# A nanobody against a Lactobacillus PRD domain protein

The target, a PRD domain protein from Lactobacillus (possibly a single domain of it): MWSFLMQKQTKNKLNMLLQAGKINDLDVEFLNEIDNDLSKYDDGNKEEMLLIHVAMTISRQRNNEMIDVMPADLWQQIENKPVFQRAKQYWLEKKAKSPIILSKDEDQYIIMHIVNVLSKGGH

The starting nanobody: AVQLQASGGGFVQPGGSLRLSCAASGFDFRLLYFGWFRQAPGKEREFVSAISGREGRTYYADSVKGRFTISRDNSKNTVYLQMNSLRAEDTATYYCAAKLYGGPLSPEQELYMYWGQGTQVTVSS

A model of the two together, with the target as the first chain:
């Protein structure tokens, strides 16, 4: 059961993955924990992308699917953000609670999404 | 949120050509993979083509391979589907869709989280 605080559009997209068997009920609990921690920092758009990406990461890991290497120039921009160390620390701690072991290859992308959520909104 | 705007559909005779466009906004375009899907009346939506982000790898359904070309223009944040040698069976509503970076270029529509509205392609004499 998805968190009541999660936006309806986000719930609908995550439910498609659940119904397709790409994620399961333990993954739902994990995603709800991330939503509870981070929803207050964003008006919803950036957090939705984070939650969907984490769900897709879980799906990829269960299917032994690869992810493309993050562009080095983009990663340098992310590393230079004021919230980078906070985002990195959050993910490394939260990752340990995942229902499935998640590949290090995903860390940069997930940290990028967390940076986007924690960064002051443009408007 | 990622927003997708598909356009370029129309009426064309068999053997003709059309180019569909899908303009994307709301996220870094380089980090999106794109797909084209289509749905004919009374049929399930089916995969047509996909393109990866940085490397520009492409994948095509067998039914369109050699006739359709997917491409992307990162300077215009736009994905294209060039459709040549059109046939009556290509008549459908065409949808562009996007997914976040990574994963397979495959027909699994559940992996595409963002969808544009359709644009109609009608191939008829």
């Amino acid at each position: 059961m998805w968190s009541f605080l999660m936006q309806k559009q986000t719930k609908n997209k995550l439910n498609m993955l659940l119904q397709a068997g790409k994620i399961n009920d333990l993954d739902v609990e994990f995603l709800n924990e991330i939503d509870n921690d981070l929803s207050k920092y964003d008006d919803g758009n950036k957090e939705e992308m984070l939650l969907i990406h984490v769900a897709m990461t879980i799906s990829r890991q269960r299917n032994n699917e690869m992810i493309d290497v993050m562009p080095a120039d983009l990663w340098q921009q992310i590393e230079n953000k004021p919230v980078f160390q906070r985002a990195k620390q959050y993910w490394l701690e939260k990752k340990a609670k995942s229902p499935i072991i998640l590949s290090k290859d995903e860390d940069q992308y997930i940290i990028m999404h967390i940076v986007n959520v924690l960064s002051k909104g443009g408007h | 949120a990622v927003q997708l705007q598909a356009s370029g559909g129309g009426f064309v005779q068999p053997g003709g050509s059309l180019r569909l466009s899908c303009a994307a906004s709301g996220f870094d375009f380089r980090l999106l993979y794109f797909g084209w899907f289509r749905q004919a009346p009374g049929k399930e939506r089916e995969f047509v083509s996909a393109i990866s982000g940085r490397e520009g790898r492409t994948y095509y359904a067998d039914s369109v391979k050699g006739r359709f070309t997917i491409s992307r223009d990162n300077s215009k944040n736009t994905v294209y589907l060039q459709m040549n040698s059109l046939r009556a069976e290509d008549t459908a509503t065409y949808y562009c869709a996007a997914k976040l970076y990574g994963g397979p270029l495959s027909p699994e529509q559940e992996l595409y989280m963002y969808w544009g509205q359709g644009t109609q392609v009608t191939v008829s004499s």

Residues are numbered sequentially along each chain, not by an antibody scheme. All structures and binding outcomes here were computed, not measured.

The site combined target helices, bearing Met49, Ile52, Met56 and Met112, with a loop running from Glu65 to Pro71. The nanobody initially laid Phe27 and Leu31 of CDR1, and Leu100, Leu111 and Met113 of CDR3, against the helices. Its Arg30, Arg57 and Glu108 formed salt bridges with target Asp73, Asp68 and Lys22, respectively. Each candidate was made from, and compared with, the best design so far, called the reference.

## 1. E110F

Relative to the starting design, E110F was predicted to strongly disfavor complex formation. Glu110 of CDR3 had rested against target Ala20. The variant could not be placed reliably, leaving it unclear whether the ring's bulk or the lost charge mattered.

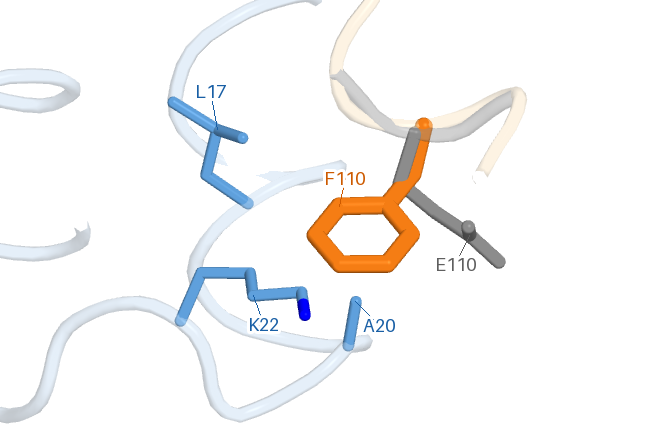
E110F overlaid on the earlier pose near target Leu17, Ala20 and Lys22, with the old side chain gray, the new one orange and target residues blue. These views use one predicted model apiece and draw its polar contacts as dashes; a bond that most other predictions lack is treated as absent in the text.

## 2. Y101G

The Y101G variant was expected to be far better able to bind, and became the reference. Tyr101 of CDR3 had packed against target Tyr109, whereas glycine only grazed target His53, Arg60 and Ile67. Contacts alone did not explain the gain; removing the ring may have relieved crowding or freed the backbone.

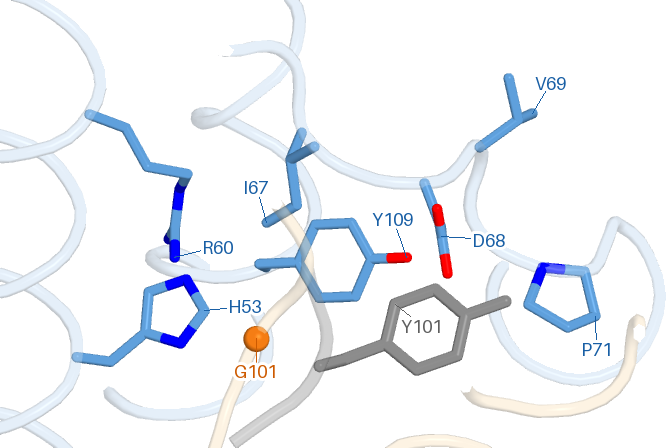
Y101G among target His53, Arg60, Ile67, Asp68 and Tyr109.

## 3. L31E/L100E/M113D

Binding was modelled for L31E/L100E/M113D, which hurt it severely. Binder Leu31 had covered target Pro71, Leu74 and Met112, while binder Leu100 and Met113 flanked target Ile52. No dependable pose emerged. Burying carboxylates on these nonpolar surfaces was probably costly, though no single edit could be blamed.

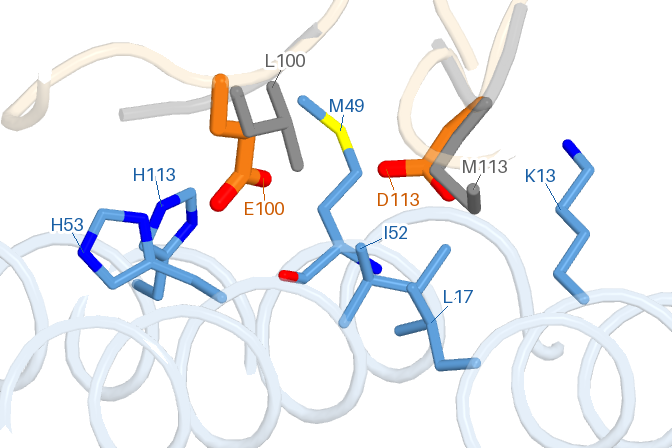
M113D and L100E overlaid on the earlier pose near target Lys13, Leu17, Met49 and Ile52.

## 4. E108L

E108L was a large predicted setback. Glu108 of CDR3 had formed a salt bridge with target Lys22, which leucine scarcely reached. The lost charge pairing was the likely cause.

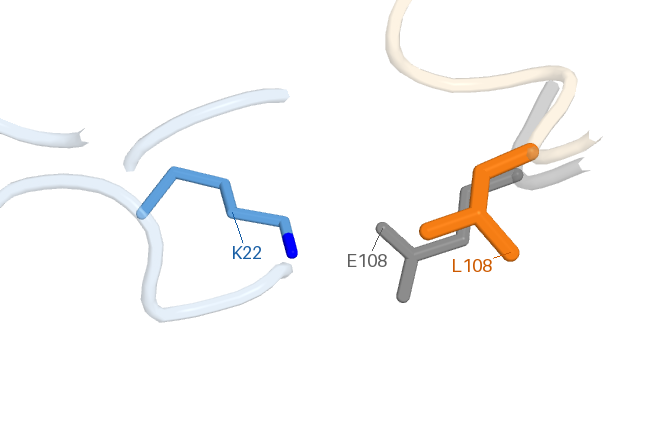
E108L beside target Lys22.

## 5. L111I

Relative to the reference, L111I seemed to leave computed complex formation unaffected, and was not kept. Leu111 of CDR3 had touched target Lys22 and Met56; isoleucine retained the Met56 contact. A similarly sized hydrophobic side chain apparently sufficed.

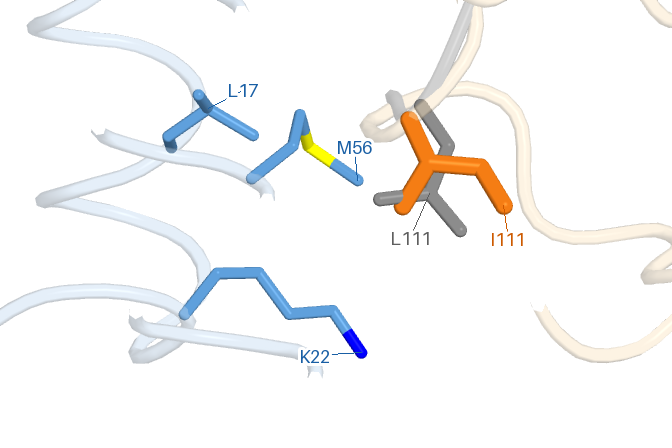
L111I near target Leu17, Lys22 and Met56.

## 6. E108W

E108W was predicted to leave the nanobody far less able to bind. Tryptophan replaced the salt-bridge partner of target Lys22, and the binding geometry became uncertain. Like the leucine result, this suggested a need for negative charge here.

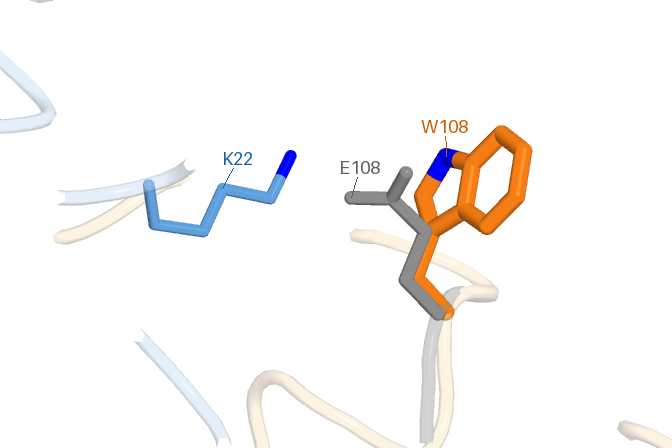
E108W overlaid on the earlier pose beside target Lys22.

## 7. F27W/L31Y/Y114T

When evaluated, F27W/L31Y/Y114T greatly hurt predicted binding. Binder Phe27 and Leu31 had both met target Met112, and binder Tyr114 had hydrogen-bonded to target Glu48. Oversized CDR1 rings or the loss of that bond were plausible causes, but the variant's placement was too uncertain to show either.

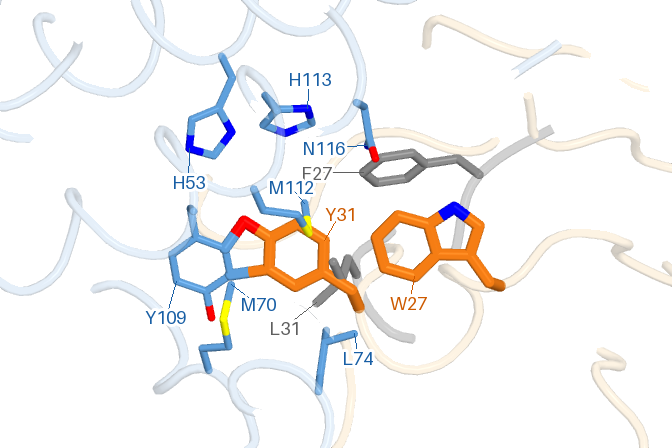
L31Y and F27W near target Met70, Leu74, Met112 and His113.

## 8. P104R

P104R was a predicted improvement and was carried forward. Pro104 of CDR3 had leaned on target Glu65. Arginine preserved that packing and added a salt bridge, probably making it a better match for the acidic side chain.

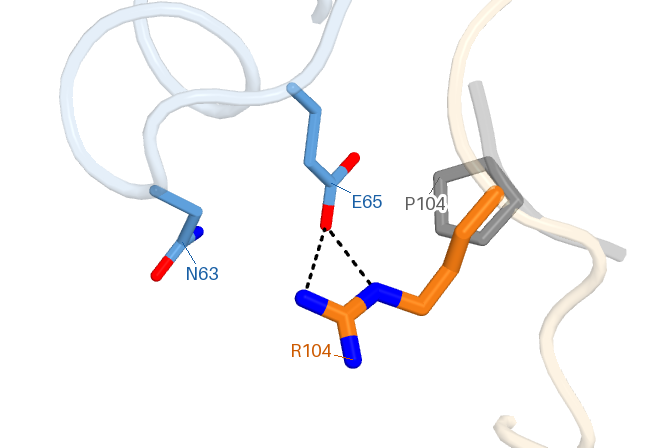
P104R near target Asn63 and Glu65.

## 9. G102P

Against the new reference, G102P appeared to leave modelled complex formation unchanged, and was set aside. Gly102 of CDR3 had merely skimmed the target. Proline packed against target Ile67, Asp68 and Tyr109, and its backbone hydrogen-bonded to target Arg60. Binder Leu31, Tyr33 and Tyr114 lost contacts, perhaps cancelling the gain.

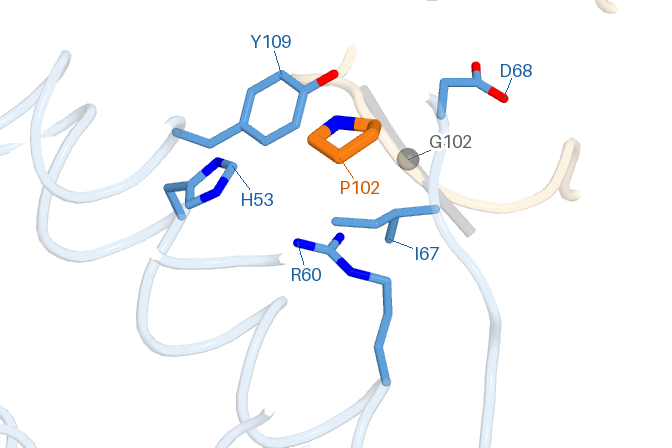
G102P among target Arg60, Ile67, Asp68 and Tyr109.

## 10. F27L/R30H/R57W

The F27L/R30H/R57W variant was expected to be much less able to bind. Binder position 27 lost its hold on target Met49 and His113, and position 30 its salt bridge to target Asp73. Position 57 of CDR2 remained marginal beside target Asp68. The CDR1 losses seemed the likelier cause, even though binder Arg54 took over the salt bridge.

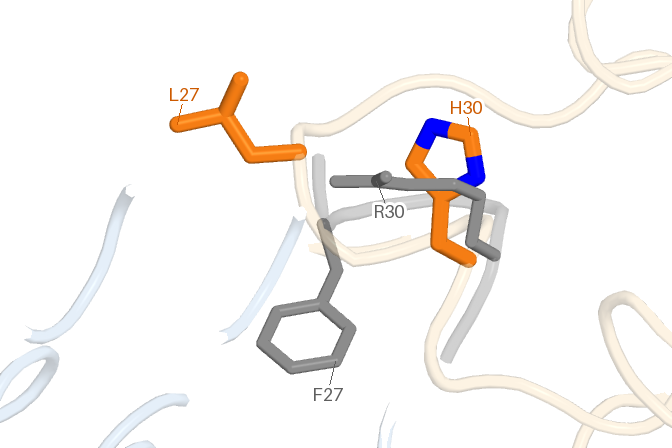
F27L and R30H, with the old binder overlaid on the new pose and no target residue close enough to draw.

## 11. D28P/Y33N/G102P

Binding was computed for D28P/Y33N/G102P, which helped it, and all three edits entered the reference. In CDR1, position 28 still only brushed target Leu74, while Asn33 gave up tyrosine's hydrogen bond and packing with target Asp68. Binder Pro102 settled against target Ile67, Asp68 and Tyr109, making a backbone-to-backbone hydrogen bond with Asp68. Binder Arg54 also gained contacts with target Asp68 and Val69.

Because G102P alone had been neutral, the benefit apparently required at least one CDR1 edit. Removing binder Tyr33 may have opened access to the target loop.

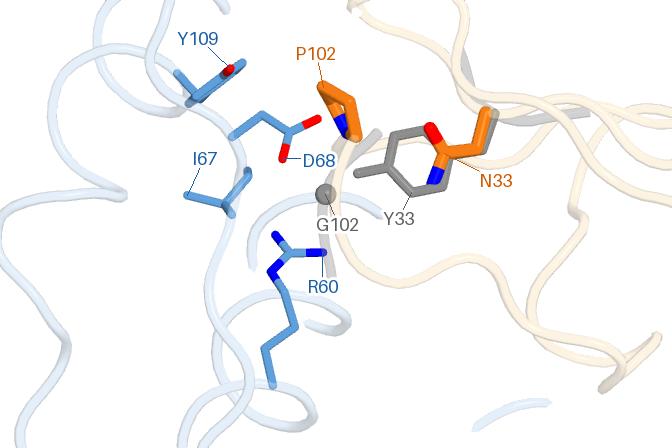
G102P and Y33N near target Arg60, Ile67, Asp68 and Tyr109.

## 12. P102Y

P102Y was likely a major setback for modelled binding. Tyrosine kept the packing against target Ile67 and Tyr109, reached target His53, and gained hydrogen bonds to target Arg60 and His113. The backbone bond to target Asp68 disappeared, however, suggesting that loop geometry outweighed the added contacts.

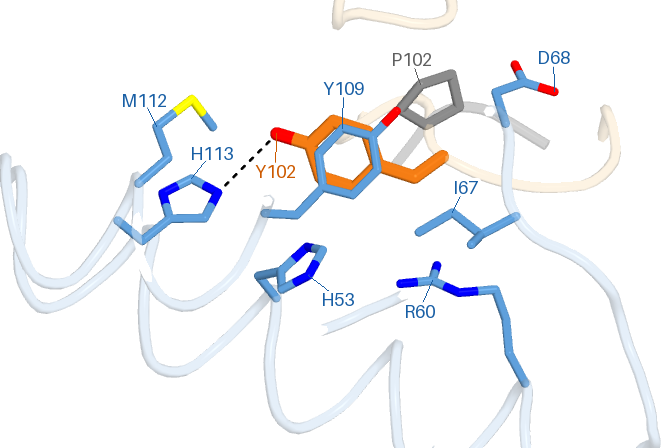
P102Y among target His53, Arg60, Asp68, Tyr109 and His113.

## 13. R54S

Relative to the reference, R54S was predicted to disfavor complex formation. Arg54 of CDR2 had lain along target Asp68 and Pro71 and hydrogen-bonded to the backbone of target Val69. Serine bonded to Asp68 instead, but was presumably too short to span the loop.

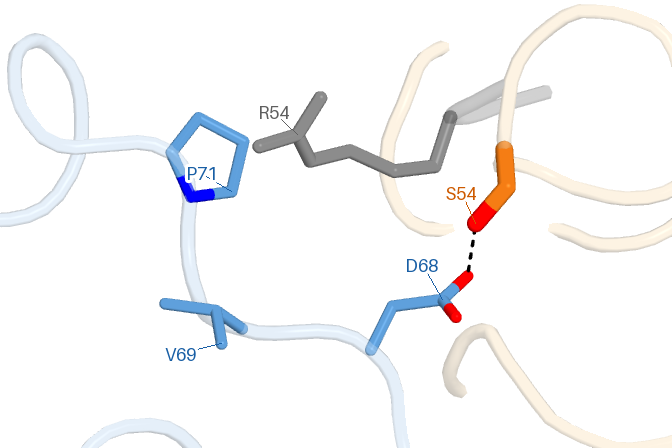
R54S beside target Asp68, Val69 and Pro71.

## 14. G101Y

The reversion G101Y was expected to leave the nanobody far less able to bind. Tyrosine again met target Tyr109 and hydrogen-bonded to target Asp68, but binder Arg30 and Leu31 lost their packing with target Pro71, as did binder Arg54 with Asp68. Consistent with candidate 2, the ring may have kept the surrounding interface from seating well.

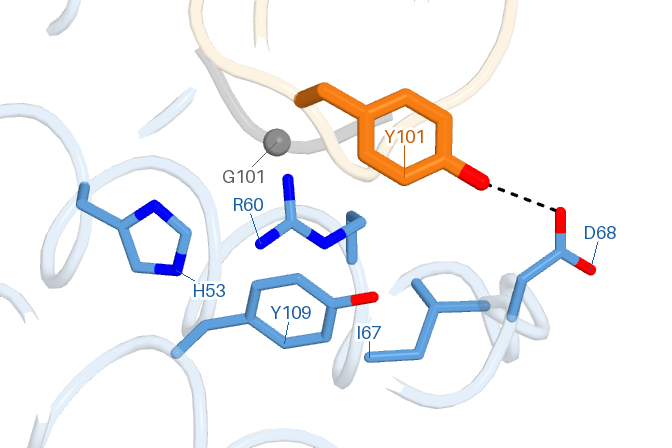
G101Y among target His53, Arg60, Ile67, Asp68 and Tyr109.

## 15. F27I/R30N/G101Y

Binding was modelled for F27I/R30N/G101Y, which hurt it greatly. The pose shifted: binder Ile27 held target Met49 but not Met112 or His113, and binder Asn30 made no stable contact. Binder Tyr101 returned to target Tyr109. Since G101Y alone had been very damaging, the cost of the CDR1 edits remained unknown.

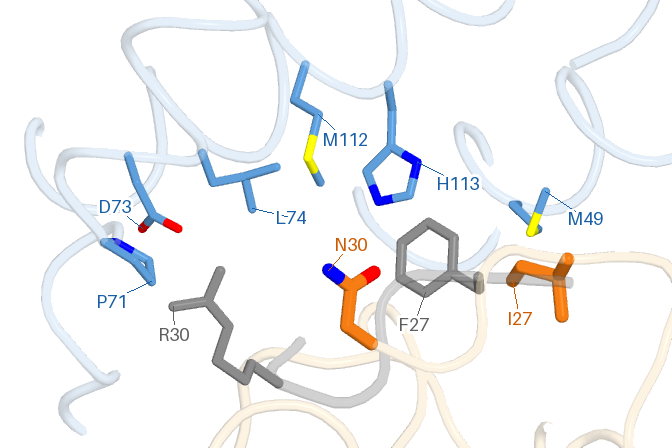
F27I and R30N near target Met49, Asp73, Met112 and His113.

## 16. R30S/R54S/K99I

R30S/R54S/K99I was predicted to be a wash and was not adopted. The serines forfeited the salt bridge to target Asp73 and the hydrogen bond to target Val69. In CDR3, Ile99 loosened contact with target Met56 but removed a positive charge beside target Arg60. As R54S alone had been unfavorable, something apparently compensated, possibly relief of that repulsion, although K99I was never tried alone.

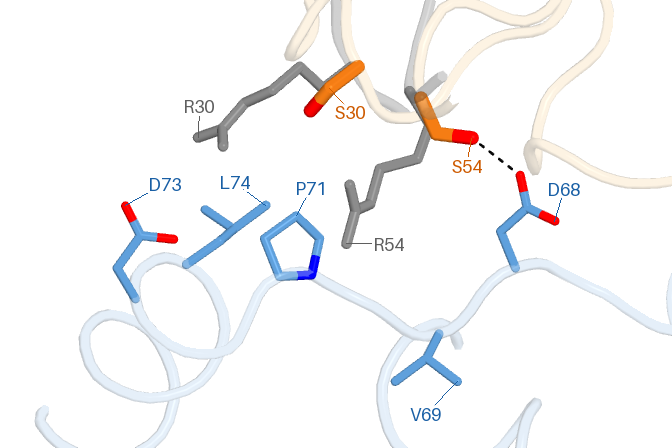
R54S and R30S near target Asp68, Val69, Pro71 and Asp73.

## 17. G103E

Compared with the reference, G103E seemed to strongly disfavor computed complex formation. Gly103 of CDR3 had lightly touched target Met66, Ile67 and Asp68. Glutamate gained a salt bridge to target Arg60, but binder Pro102 lost its backbone bond to Asp68. As in candidate 12, a new side-chain interaction may have come at the expense of backbone fit.

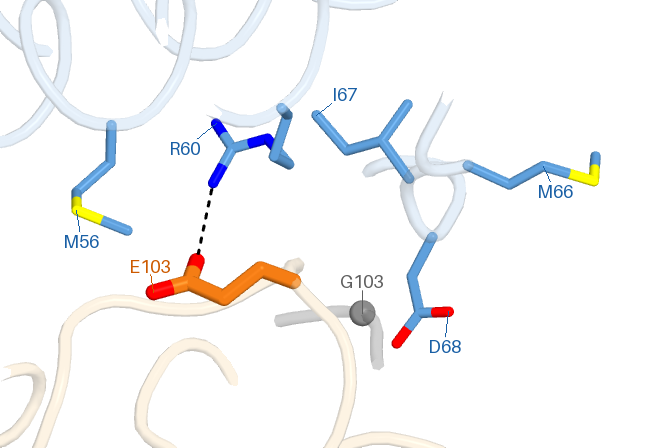
G103E near target Arg60, Met66, Ile67 and Asp68.

## The final design and the target's preferences

Candidate 11 was best overall, with predicted binding far better than the starting design's. It carried D28P/Y33N/Y101G/G102P/P104R.

Its sequence: AVQLQASGGGFVQPGGSLRLSCAASGFPFRLLNFGWFRQAPGKEREFVSAISGREGRTYYADSVKGRFTISRDNSKNTVYLQMNSLRAEDTATYYCAAKLGPGRLSPEQELYMYWGQGTQVTVSS

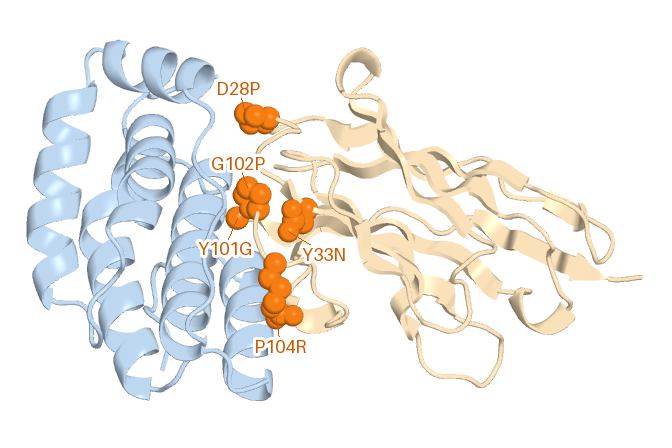
The final complex, with the target pale blue, the binder pale orange and side chains that differ from the start as orange spheres.

The predictions favored nonpolar side chains against the target helices, supplied by binder Phe27, Leu31, Leu100, Met113 and either leucine or isoleucine at 111. Around these, they favored binder Glu108 opposite target Lys22, binder Arg104 opposite target Glu65, and the long binder Arg54 along the target loop. Binder Arg30 paired with target Asp73 but was dispensable in one combination. In CDR3, the preferred design used the compact Gly101, Pro102 and Gly103, accompanied by Pro28 and Asn33 in CDR1, to pair its backbone with target Asp68.

The predictions disfavored tyrosine at binder positions 101 and 102, glutamate at 103, hydrophobic replacements for Glu108 and phenylalanine at 110. Combined edits that put acids into the nonpolar patch or replaced Phe27 also fared poorly. Overall, the models favored a close backbone fit to the target loop over extra side-chain contacts that disturbed it.